Design notes on a minibinder for a phage tail protein

The target is a phage tail protein from Parasutterella, possibly one domain of it: MASVLGCYGPMPFYCSENAIFNYKDLKSSKQIRWAEHSVYQGKTIKEFLGYSPLEVSFSLRFDASRGIAPLIGIPLLEKLLDQHIALPLIVGGVYMGMMAMDKFDVQHKFFGKGGACIVAEVSVSFSEVGNGLFDGLI
The starting binder, a minibinder of 70 residues: SREMFERAEEISRELQKEYRALIAKEYKRRASSDDPDEEILEELPEQAENLAEAMRMFEKIIRKLMRRLQ

Predicted structure:
């Protein structure tokens, strides 16, 4: 029986009974923006300007025999992308923030009787919207 | 920003309701086929439970964030 370990809005992420996660290759990227100033006959000076939005990406496996089937998961991702909205992302046990989905790419792996896709791998990419969880609380 | 959280919750509820119904329809279709796959029929109710649990997690997060915005 699978356990839910995270989500993007209503899309769950989970671990199978064999501790096999339906997501992998989790990558996050946090970047500082600097301005560089030249100083006559001196070292270049950097000025902190702020952070770029957090970027998160990973791969999802949809498997009709274990968890969410491709015929359910792929249309859900498409509808979420088409909403143009930020949703909470929880992955790897961490609340990442309010994240907009930038894109997804589908690789159909296996097909069952009648030609229906029964296993797919989907790469998803997200960007943070706003300044994070607590930016408006001051 | 409160409006953004409220809209996200509304959209997520509607999408989850739609896909719980899709799972039930797919269950009936597969159970009525000439050669039903028992493994898939056992997994479809679990998919419905996973979606429900994700909505509960989502609602908890939204409530915490909305409290922080008052």
């Amino acid at each position: 029986m699978a356990s839910v370990l995270g989500c993007y809005g209503p899309m769950p992420f989970y671990c199978s009974e064999n501790a096999i996660f339906n997501y992998k290759d989790l990558k996050s990227s946090k970047q500082i923006r600097w301005a560089e100033h030249s100083v006559y006959q001196g070292k270049t000076i950097k000025e902190f300007l702020g952070y770029s939005p957090l970027e998160v990406s990973f791969s999802l496996r949809f498997d009709a025999s274990r968890g969410i089937a491709p015929l359910i998961g792929i249309p859900l991702l498409e509808k979420l992308l088409d909403q143009h909205i930020a949703l909470p992302l929880i992955v790897g046990g961490v609340y990442m923030g309010m994240m907009a989905m930038d894109k997804f790419d589908v690789q159909h792996k296996f097909f069952g009787k009648g030609g229906a896709c029964i296993v797919a791998e989907v790469s998803v990419s997200f960007s943070e919207v706003g300044n994070g969880l607590f930016d408006g609380l001051i | 920003s409160r409006e953004m959280f409220e809209r996200a919750e509304e959209i997520s509820r509607e999408l989850q309701k739609e896909y719980r119904a899709l799972i039930a329809k797919e269950y009936k279709r597969r159970a009525s086929s000439d050669d039903p796959d028992e493994e898939i029929l056992e997994e479809l109710p679990e998919q419905a439970e996973n979606l429900a649990e994700a909505m509960r997690m989502f609602e908890k997060i939204i409530r915490k964030l909305m409290r922080r915005l008052q």
Every structure and every binding outcome described here is a computer prediction, and none has been measured in the laboratory.

The first design makes the substitution R68W, near the C-terminal end of the binder's helix 2. It is inferior to the template by the score, so R68 stays. The change swaps a long, positively charged side chain for a large aromatic one. Neither the template nor this design is predicted to sit on the target in a way that can be trusted, so there are no contacts from which to explain the result.

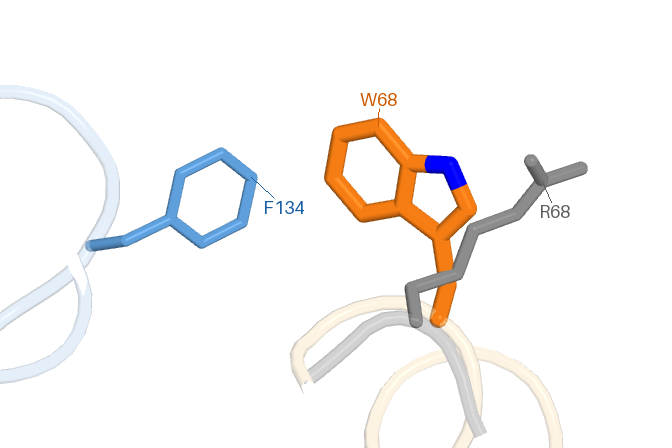
Close-up of R68W, with the old binder laid onto the new pose: the old side chain is gray, the new one orange and the target's F134 blue. Dashes in these pictures mark polar contacts in a single prediction; only those that persist from model to model count as bonds in the text.

The next design carries R7W, near the start of the binder's helix 1. Predicted binding is weaker than the template's, and R7 is kept. Again arginine gives way to tryptophan, trading charge for aromatic bulk. The placement of both binders remains unreliable, so what residue 7 does at the interface cannot yet be said.

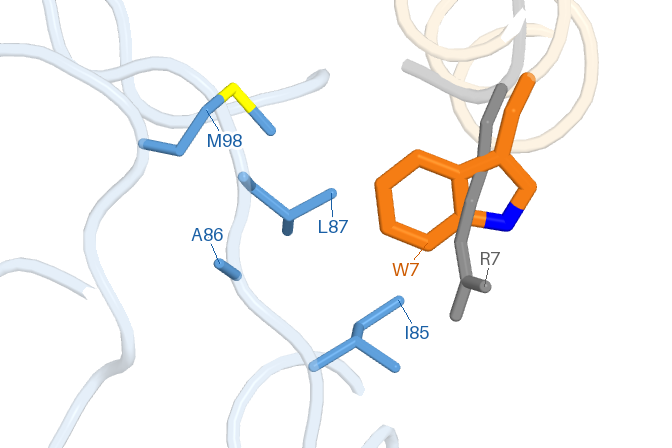
Close-up of R7W, with the old binder laid onto the new pose and the target's I85, A86, L87 and M98 drawn.

N50L changes a residue in the middle of helix 2. The substitution is predicted to be strongly beneficial: the design is far superior to the template and replaces it. The model now places the binder with confidence, and L50 rests against the target's Y14, G67 and I68. Asparagine is polar, whereas leucine is hydrophobic, which probably suits a surface that offers an aromatic ring and an isoleucine.

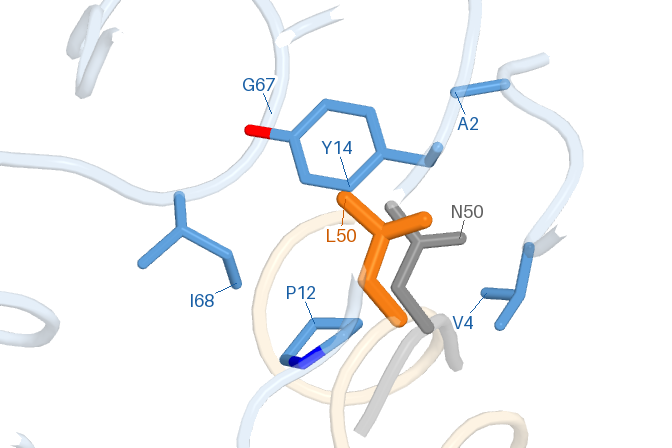
Close-up of N50L, with the target's A2, V4, P12, Y14, G67 and I68 drawn.

I61L lies further along helix 2. Predicted binding is far weaker, and I61 is retained. In the template, I61 sits against the target's P88, I90, Y95 and I138; with leucine, the model no longer gives a dependable placement. Both side chains are hydrophobic and of equal size, so the difference may lie in shape, since isoleucine branches next to the backbone and leucine branches one carbon further out.

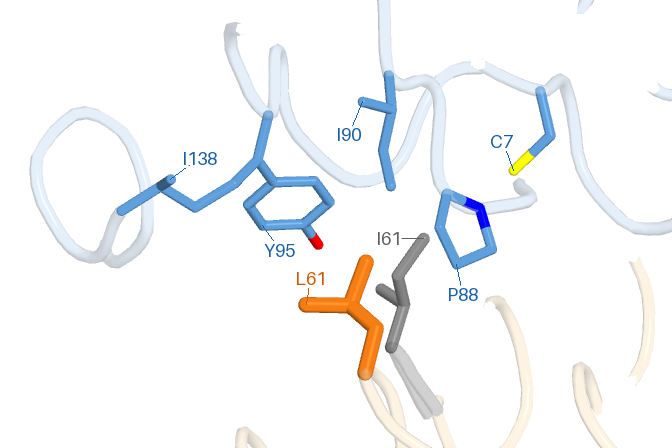
Close-up of I61L, with the target's P88, I90, Y95, I138 and C7 drawn.

Q16W falls in helix 1. By the score this design is far inferior to the template, and it is not carried forward. Q16 makes only light contact with the target's P10, and the tryptophan version has no reliable placement at all. A residue so loosely engaged may simply have little to gain from a hydrophobic side chain.

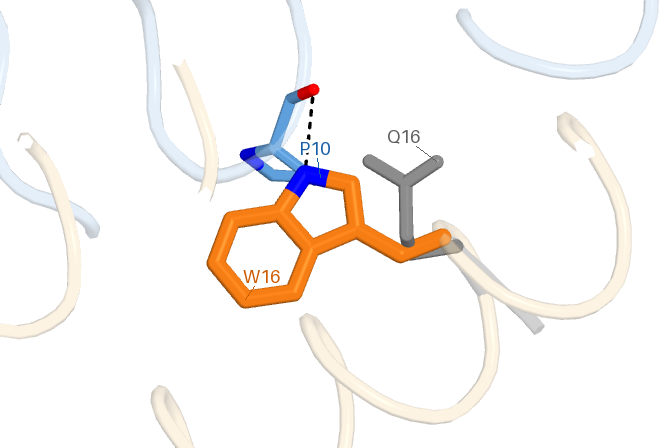
Close-up of Q16W, with the target's P10 drawn.

Two substitutions come together in the next design, S12N in helix 1 and F58L in helix 2. The pair is predicted to be strongly deleterious, and the template stands. Before the change, S12 lightly touches the target's G9, P10 and L87, while F58 lies against G9 and P88. Afterwards the predicted placement is lost. Losing the aromatic ring of F58 may contribute, but the two changes were not tested apart, so the damage cannot be assigned to either.

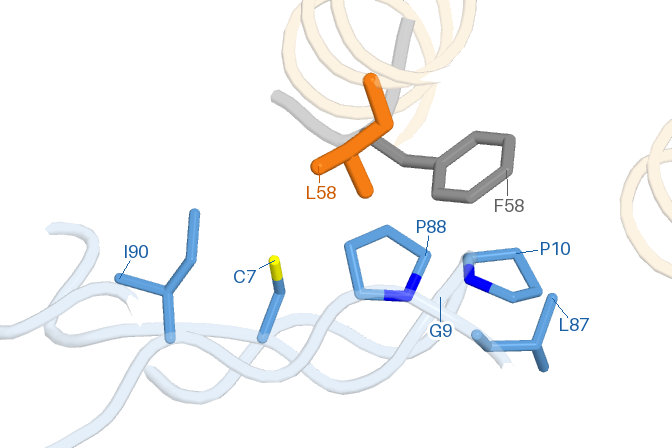
Close-up of F58L, with the target's G9, P88, C7, P10, L87 and I90 drawn.

E18V in helix 1 is combined with E49D in helix 2. Predicted binding is far weaker, and both glutamates stay. E18 forms a salt bridge with the target's K79, which an uncharged valine cannot make. E49 has no lasting contact with the target, and aspartate keeps its negative charge. The lost salt bridge is therefore a plausible cause, though not a proven one, because the substitutions are paired and the new design has no trustworthy pose.

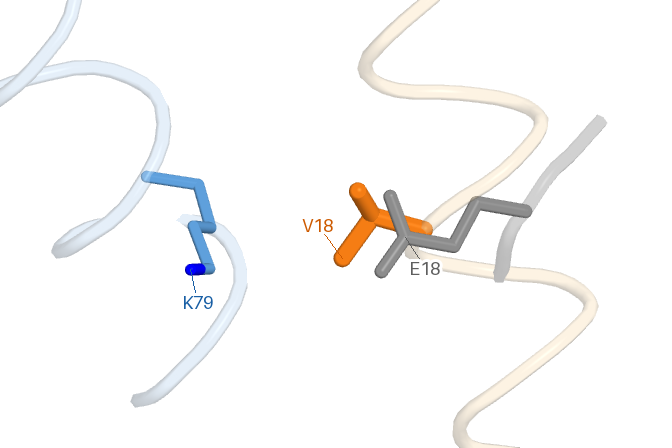
Close-up of E18V, with the target's K79 drawn.

L50R returns to the middle of helix 2. The design is far inferior to the template, and L50 remains. Leucine's contacts with the target's Y14, G67 and I68 disappear along with the confident placement. A charged arginine is probably a poor match for the hydrophobic part of this patch. Together with the earlier asparagine, it makes two polar side chains that score well below leucine here.

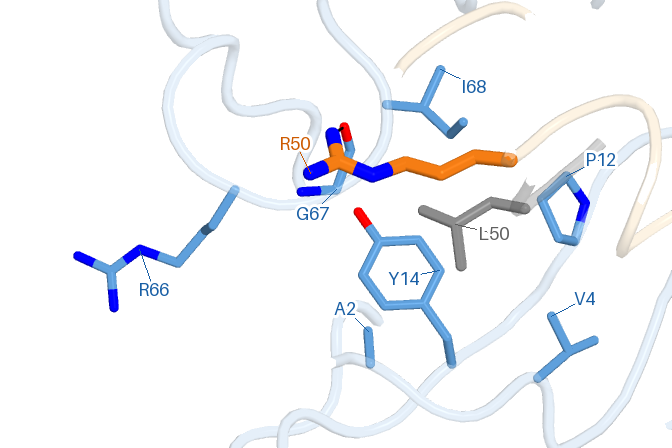
Close-up of L50R, with the target's Y14, G67, I68, A2, V4, P12 and R66 drawn.

The next design pairs I11Q in helix 1 with L51R in helix 2. Together they are predicted to be strongly deleterious, and neither is adopted. I11 sits on the target's Q83 and I85, and L51 on I68. Both substitutions put a polar or charged side chain where a hydrophobic one had been, which likely weakens the packing. How much each one matters is unknown, as the pair gives no dependable pose.

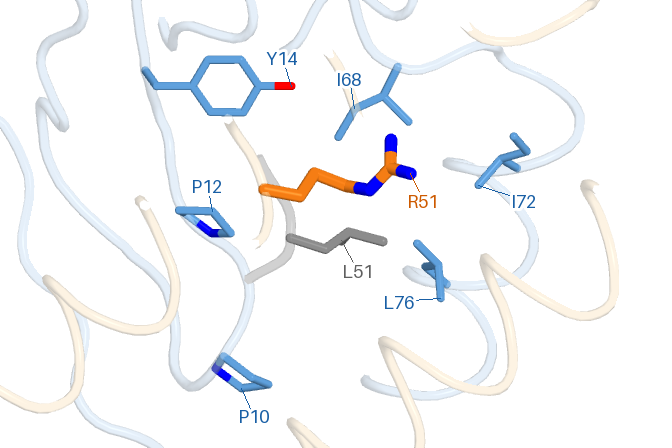
Close-up of L51R, with the target's I68, P10, P12, Y14, I72 and L76 drawn.

R68F revisits the end of helix 2, this time in a template with a clear predicted pose. Predicted binding is weaker, and R68 stays. The arginine lies against the target's L137, while the phenylalanine finds no lasting contact. Elsewhere, the binder's Q47 gains a hydrogen bond to the backbone of G67, but I61 loses its contact with I138. The longer, more flexible arginine may simply reach a spot that the aromatic ring does not.

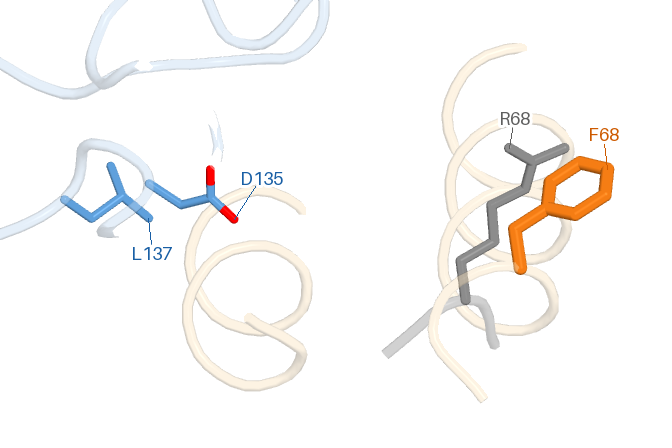
Close-up of R68F, with the target's L137 and D135 drawn.

F5S and R7V are made together near the start of helix 1. This design scores far below the template, which is kept. F5 packs against the target's M98 and R7 against I85; in the new design the placement is no longer reliable. Serine is small and polar, so it probably cannot replace phenylalanine's hydrophobic contact. The share due to R7V stays open.

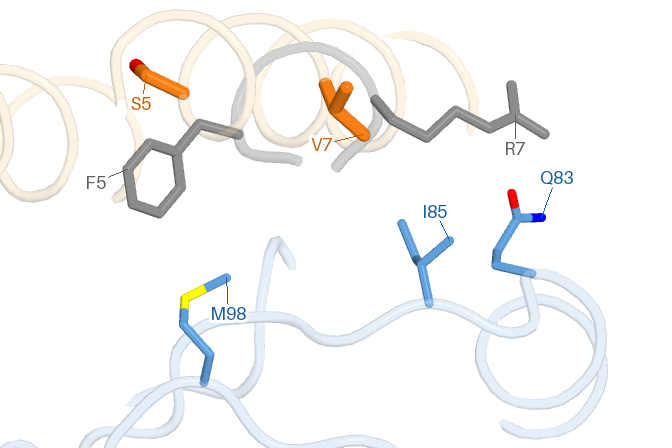
Close-up of R7V and F5S, with the target's Q83, I85 and M98 drawn.

I11V trims one carbon from a hydrophobic residue in helix 1. It is predicted to be beneficial, and the design becomes the template. V11 still lies against the target's Q83 and I85, just as I11 did, while I61 gives up its contact with I138. These contacts do not explain the improvement. They show only that the smaller side chain, which is also branched next to the backbone, keeps the same neighbors.

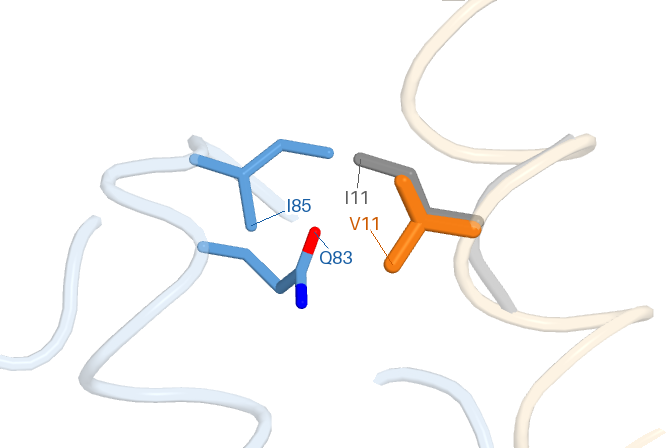
Close-up of I11V, with the target's Q83 and I85 drawn.

Q16V tests a smaller hydrophobic residue where tryptophan was tried before. The design is inferior by the score, and Q16 is kept. Yet V16 packs more firmly on the target's P10 than glutamine does, and the neighboring L15 reaches P10 as well. Against that, Y19 loses its contact with K79. The added packing evidently does not pay for itself in the prediction, and the contacts leave the reason uncertain.

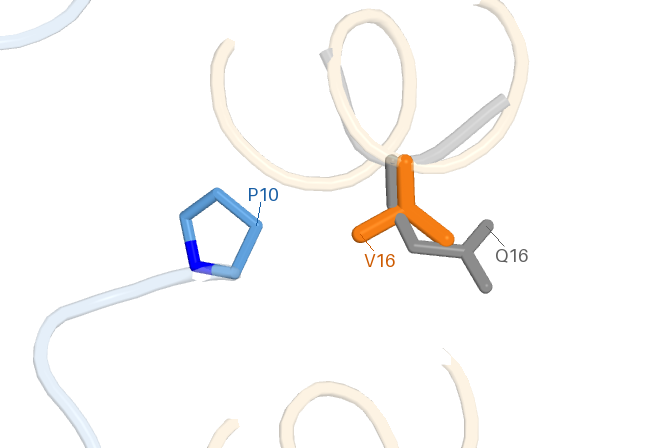
Close-up of Q16V, with the target's P10 drawn.

S12V in helix 1 is joined by E43N in helix 2. Predicted binding is stronger, and both substitutions are carried forward. Where S12 only grazed the target's G9, P10 and L87, V12 packs against all three. E43 had rested on S65; the side chain of N43 hydrogen-bonds to the backbone of A64 and G67, and also packs on S65, R66 and G67. Other binder residues gain contacts too: L22 with I72, I40 with A64, and D35 through a salt bridge with K113. R7 loses its packing on I85. A hydrophobic residue facing P10 and L87 and a neutral amide facing exposed backbone both make chemical sense, but the gain belongs to the pair.

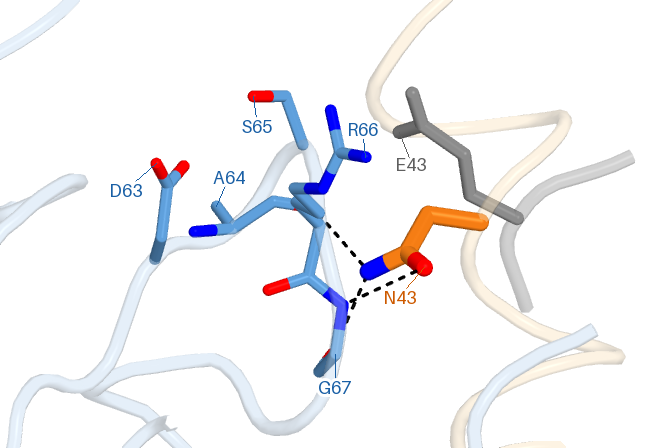
Close-up of E43N, with the target's A64, G67, S65, R66 and D63 drawn.

R7M replaces a charged side chain with a flexible hydrophobic one. It is predicted to be neutral, and R7 is kept. In the current template, R7 makes only slight contact with the target's Q83 and I85; M7 makes slight contact with I85 alone, and I61 loses Y95. With so little contact on either side of the change, a small effect is unsurprising.

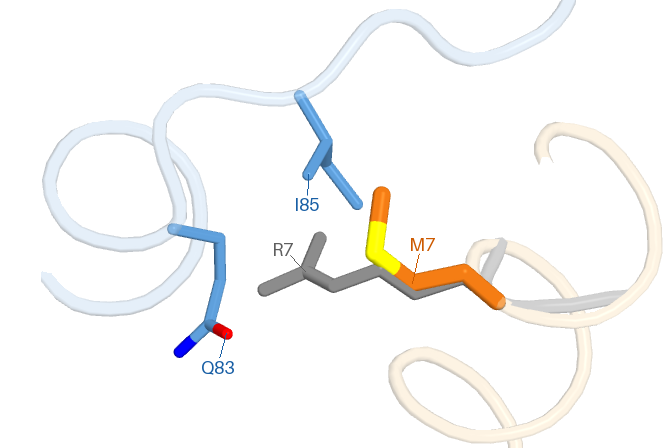
Close-up of R7M, with the target's Q83 and I85 drawn.

L15Q in helix 1 and M57N in helix 2 are introduced together. The design is far inferior to the template, and both hydrophobic residues are retained. L15 packs on the target's L76, K79 and L80, whereas Q15 packs on P10 and L80. M57 covers V4, G6, C7 and I90, of which N57 lightly touches only V4. Some contacts appear elsewhere, including R7 with I85 and L22 with L76, but V12 loses L87, Y19 loses P75 and Q47 loses A69. Polar amides are probably poor substitutes for these hydrophobic side chains, though the two effects cannot be separated.

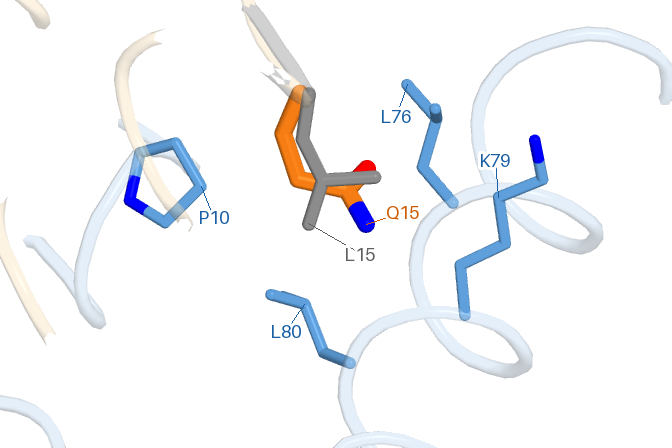
Close-up of L15Q, with the target's L76, K79, L80 and P10 drawn.

A8L in helix 1 and A54L in helix 2 both enlarge a small residue. Predicted binding is far weaker, and both alanines stay. A8 lightly touches the target's I85, A86 and L87, and A54 packs on P10 and P12. With leucines at both positions the model loses its confident placement. One likely reason is that there is too little room for the extra bulk at one or both sites.

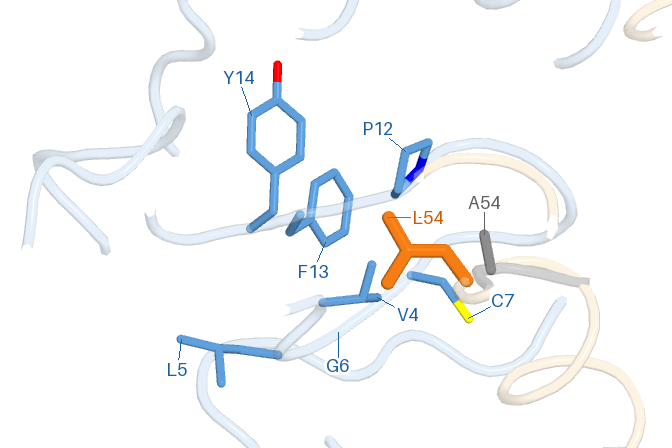
Close-up of A54L, with the variant laid onto the earlier design's pose and the target's P12, V4, L5, G6, C7, F13 and Y14 drawn.

I40V shortens a hydrophobic residue near the start of helix 2. By the score it is level with the template, which is kept unchanged. V40 packs on the target's A64 just as I40 does, and the binder's Y19 gains a hydrogen bond to the backbone of L76. The preserved contact fits the neutral result, and the extra hydrogen bond brings no visible benefit.

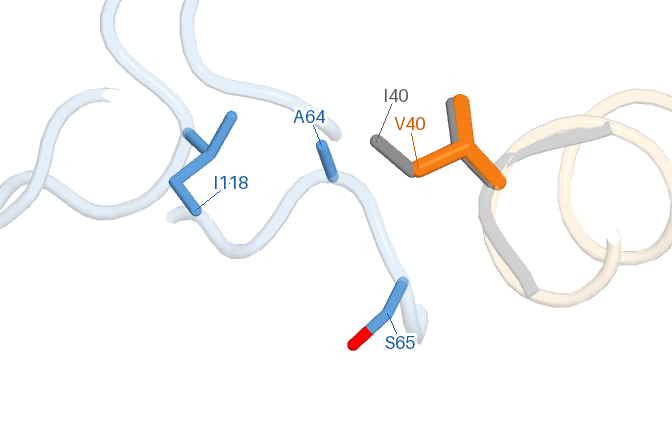
Close-up of I40V, with the target's A64, S65 and I118 drawn.

The best design overall is therefore the template that carries N50L, I11V, S12V and E43N. Its predicted binding is far stronger than the starting binder's, and its pose is modelled with confidence.

The best design: SREMFERAEEVVRELQKEYRALIAKEYKRRASSDDPDEEILENLPEQAELLAEAMRMFEKIIRKLMRRLQ

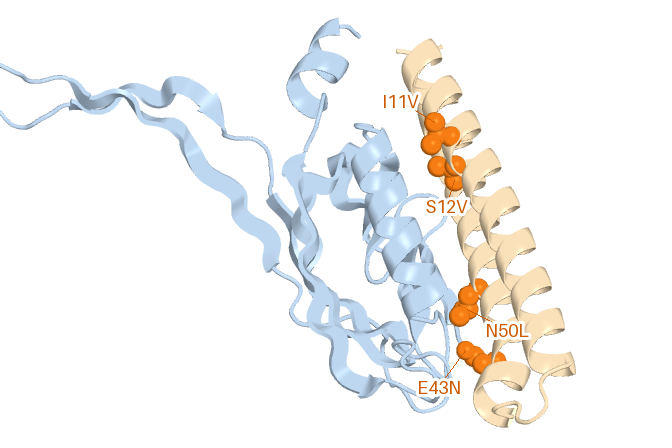
The whole complex of the best design, with the target pale blue, the binder pale orange and the side chains that differ from the start shown as orange spheres.

Taken together, the predictions favor a binder that lays two mostly hydrophobic helix faces on this target. The clearest position is 50, where leucine against Y14, G67 and I68 far outscores both asparagine and arginine. At 61, isoleucine is strongly preferred to leucine beside P88, I90 and Y95, so shape seems to matter as well as hydrophobicity. At 11, valine beats isoleucine against Q83 and I85.

Other preferences rest on paired substitutions and are less certain. Hydrophobic residues look valuable at 5, 15, 51 and 57, and an aromatic one at 58. Valine at 12 and asparagine at 43 improve the design together, the first against G9, P10 and L87, the second by hydrogen-bonding to the backbone of A64 and G67. A negative charge at 18 is worth keeping to face K79, and alanine at 8 and 54 seems safer than leucine.

The predictions also advise restraint at the margins. At 16, glutamine outscores both tryptophan and valine, even though valine adds contact with P10. At 68, arginine is preferred to both aromatic residues tried. Residue 7 tolerates methionine, and residue 40 accepts valine as readily as isoleucine. What to avoid is polar or charged side chains in the hydrophobic patches, added bulk where the binder is small, and the assumption that one more contact always means stronger predicted binding.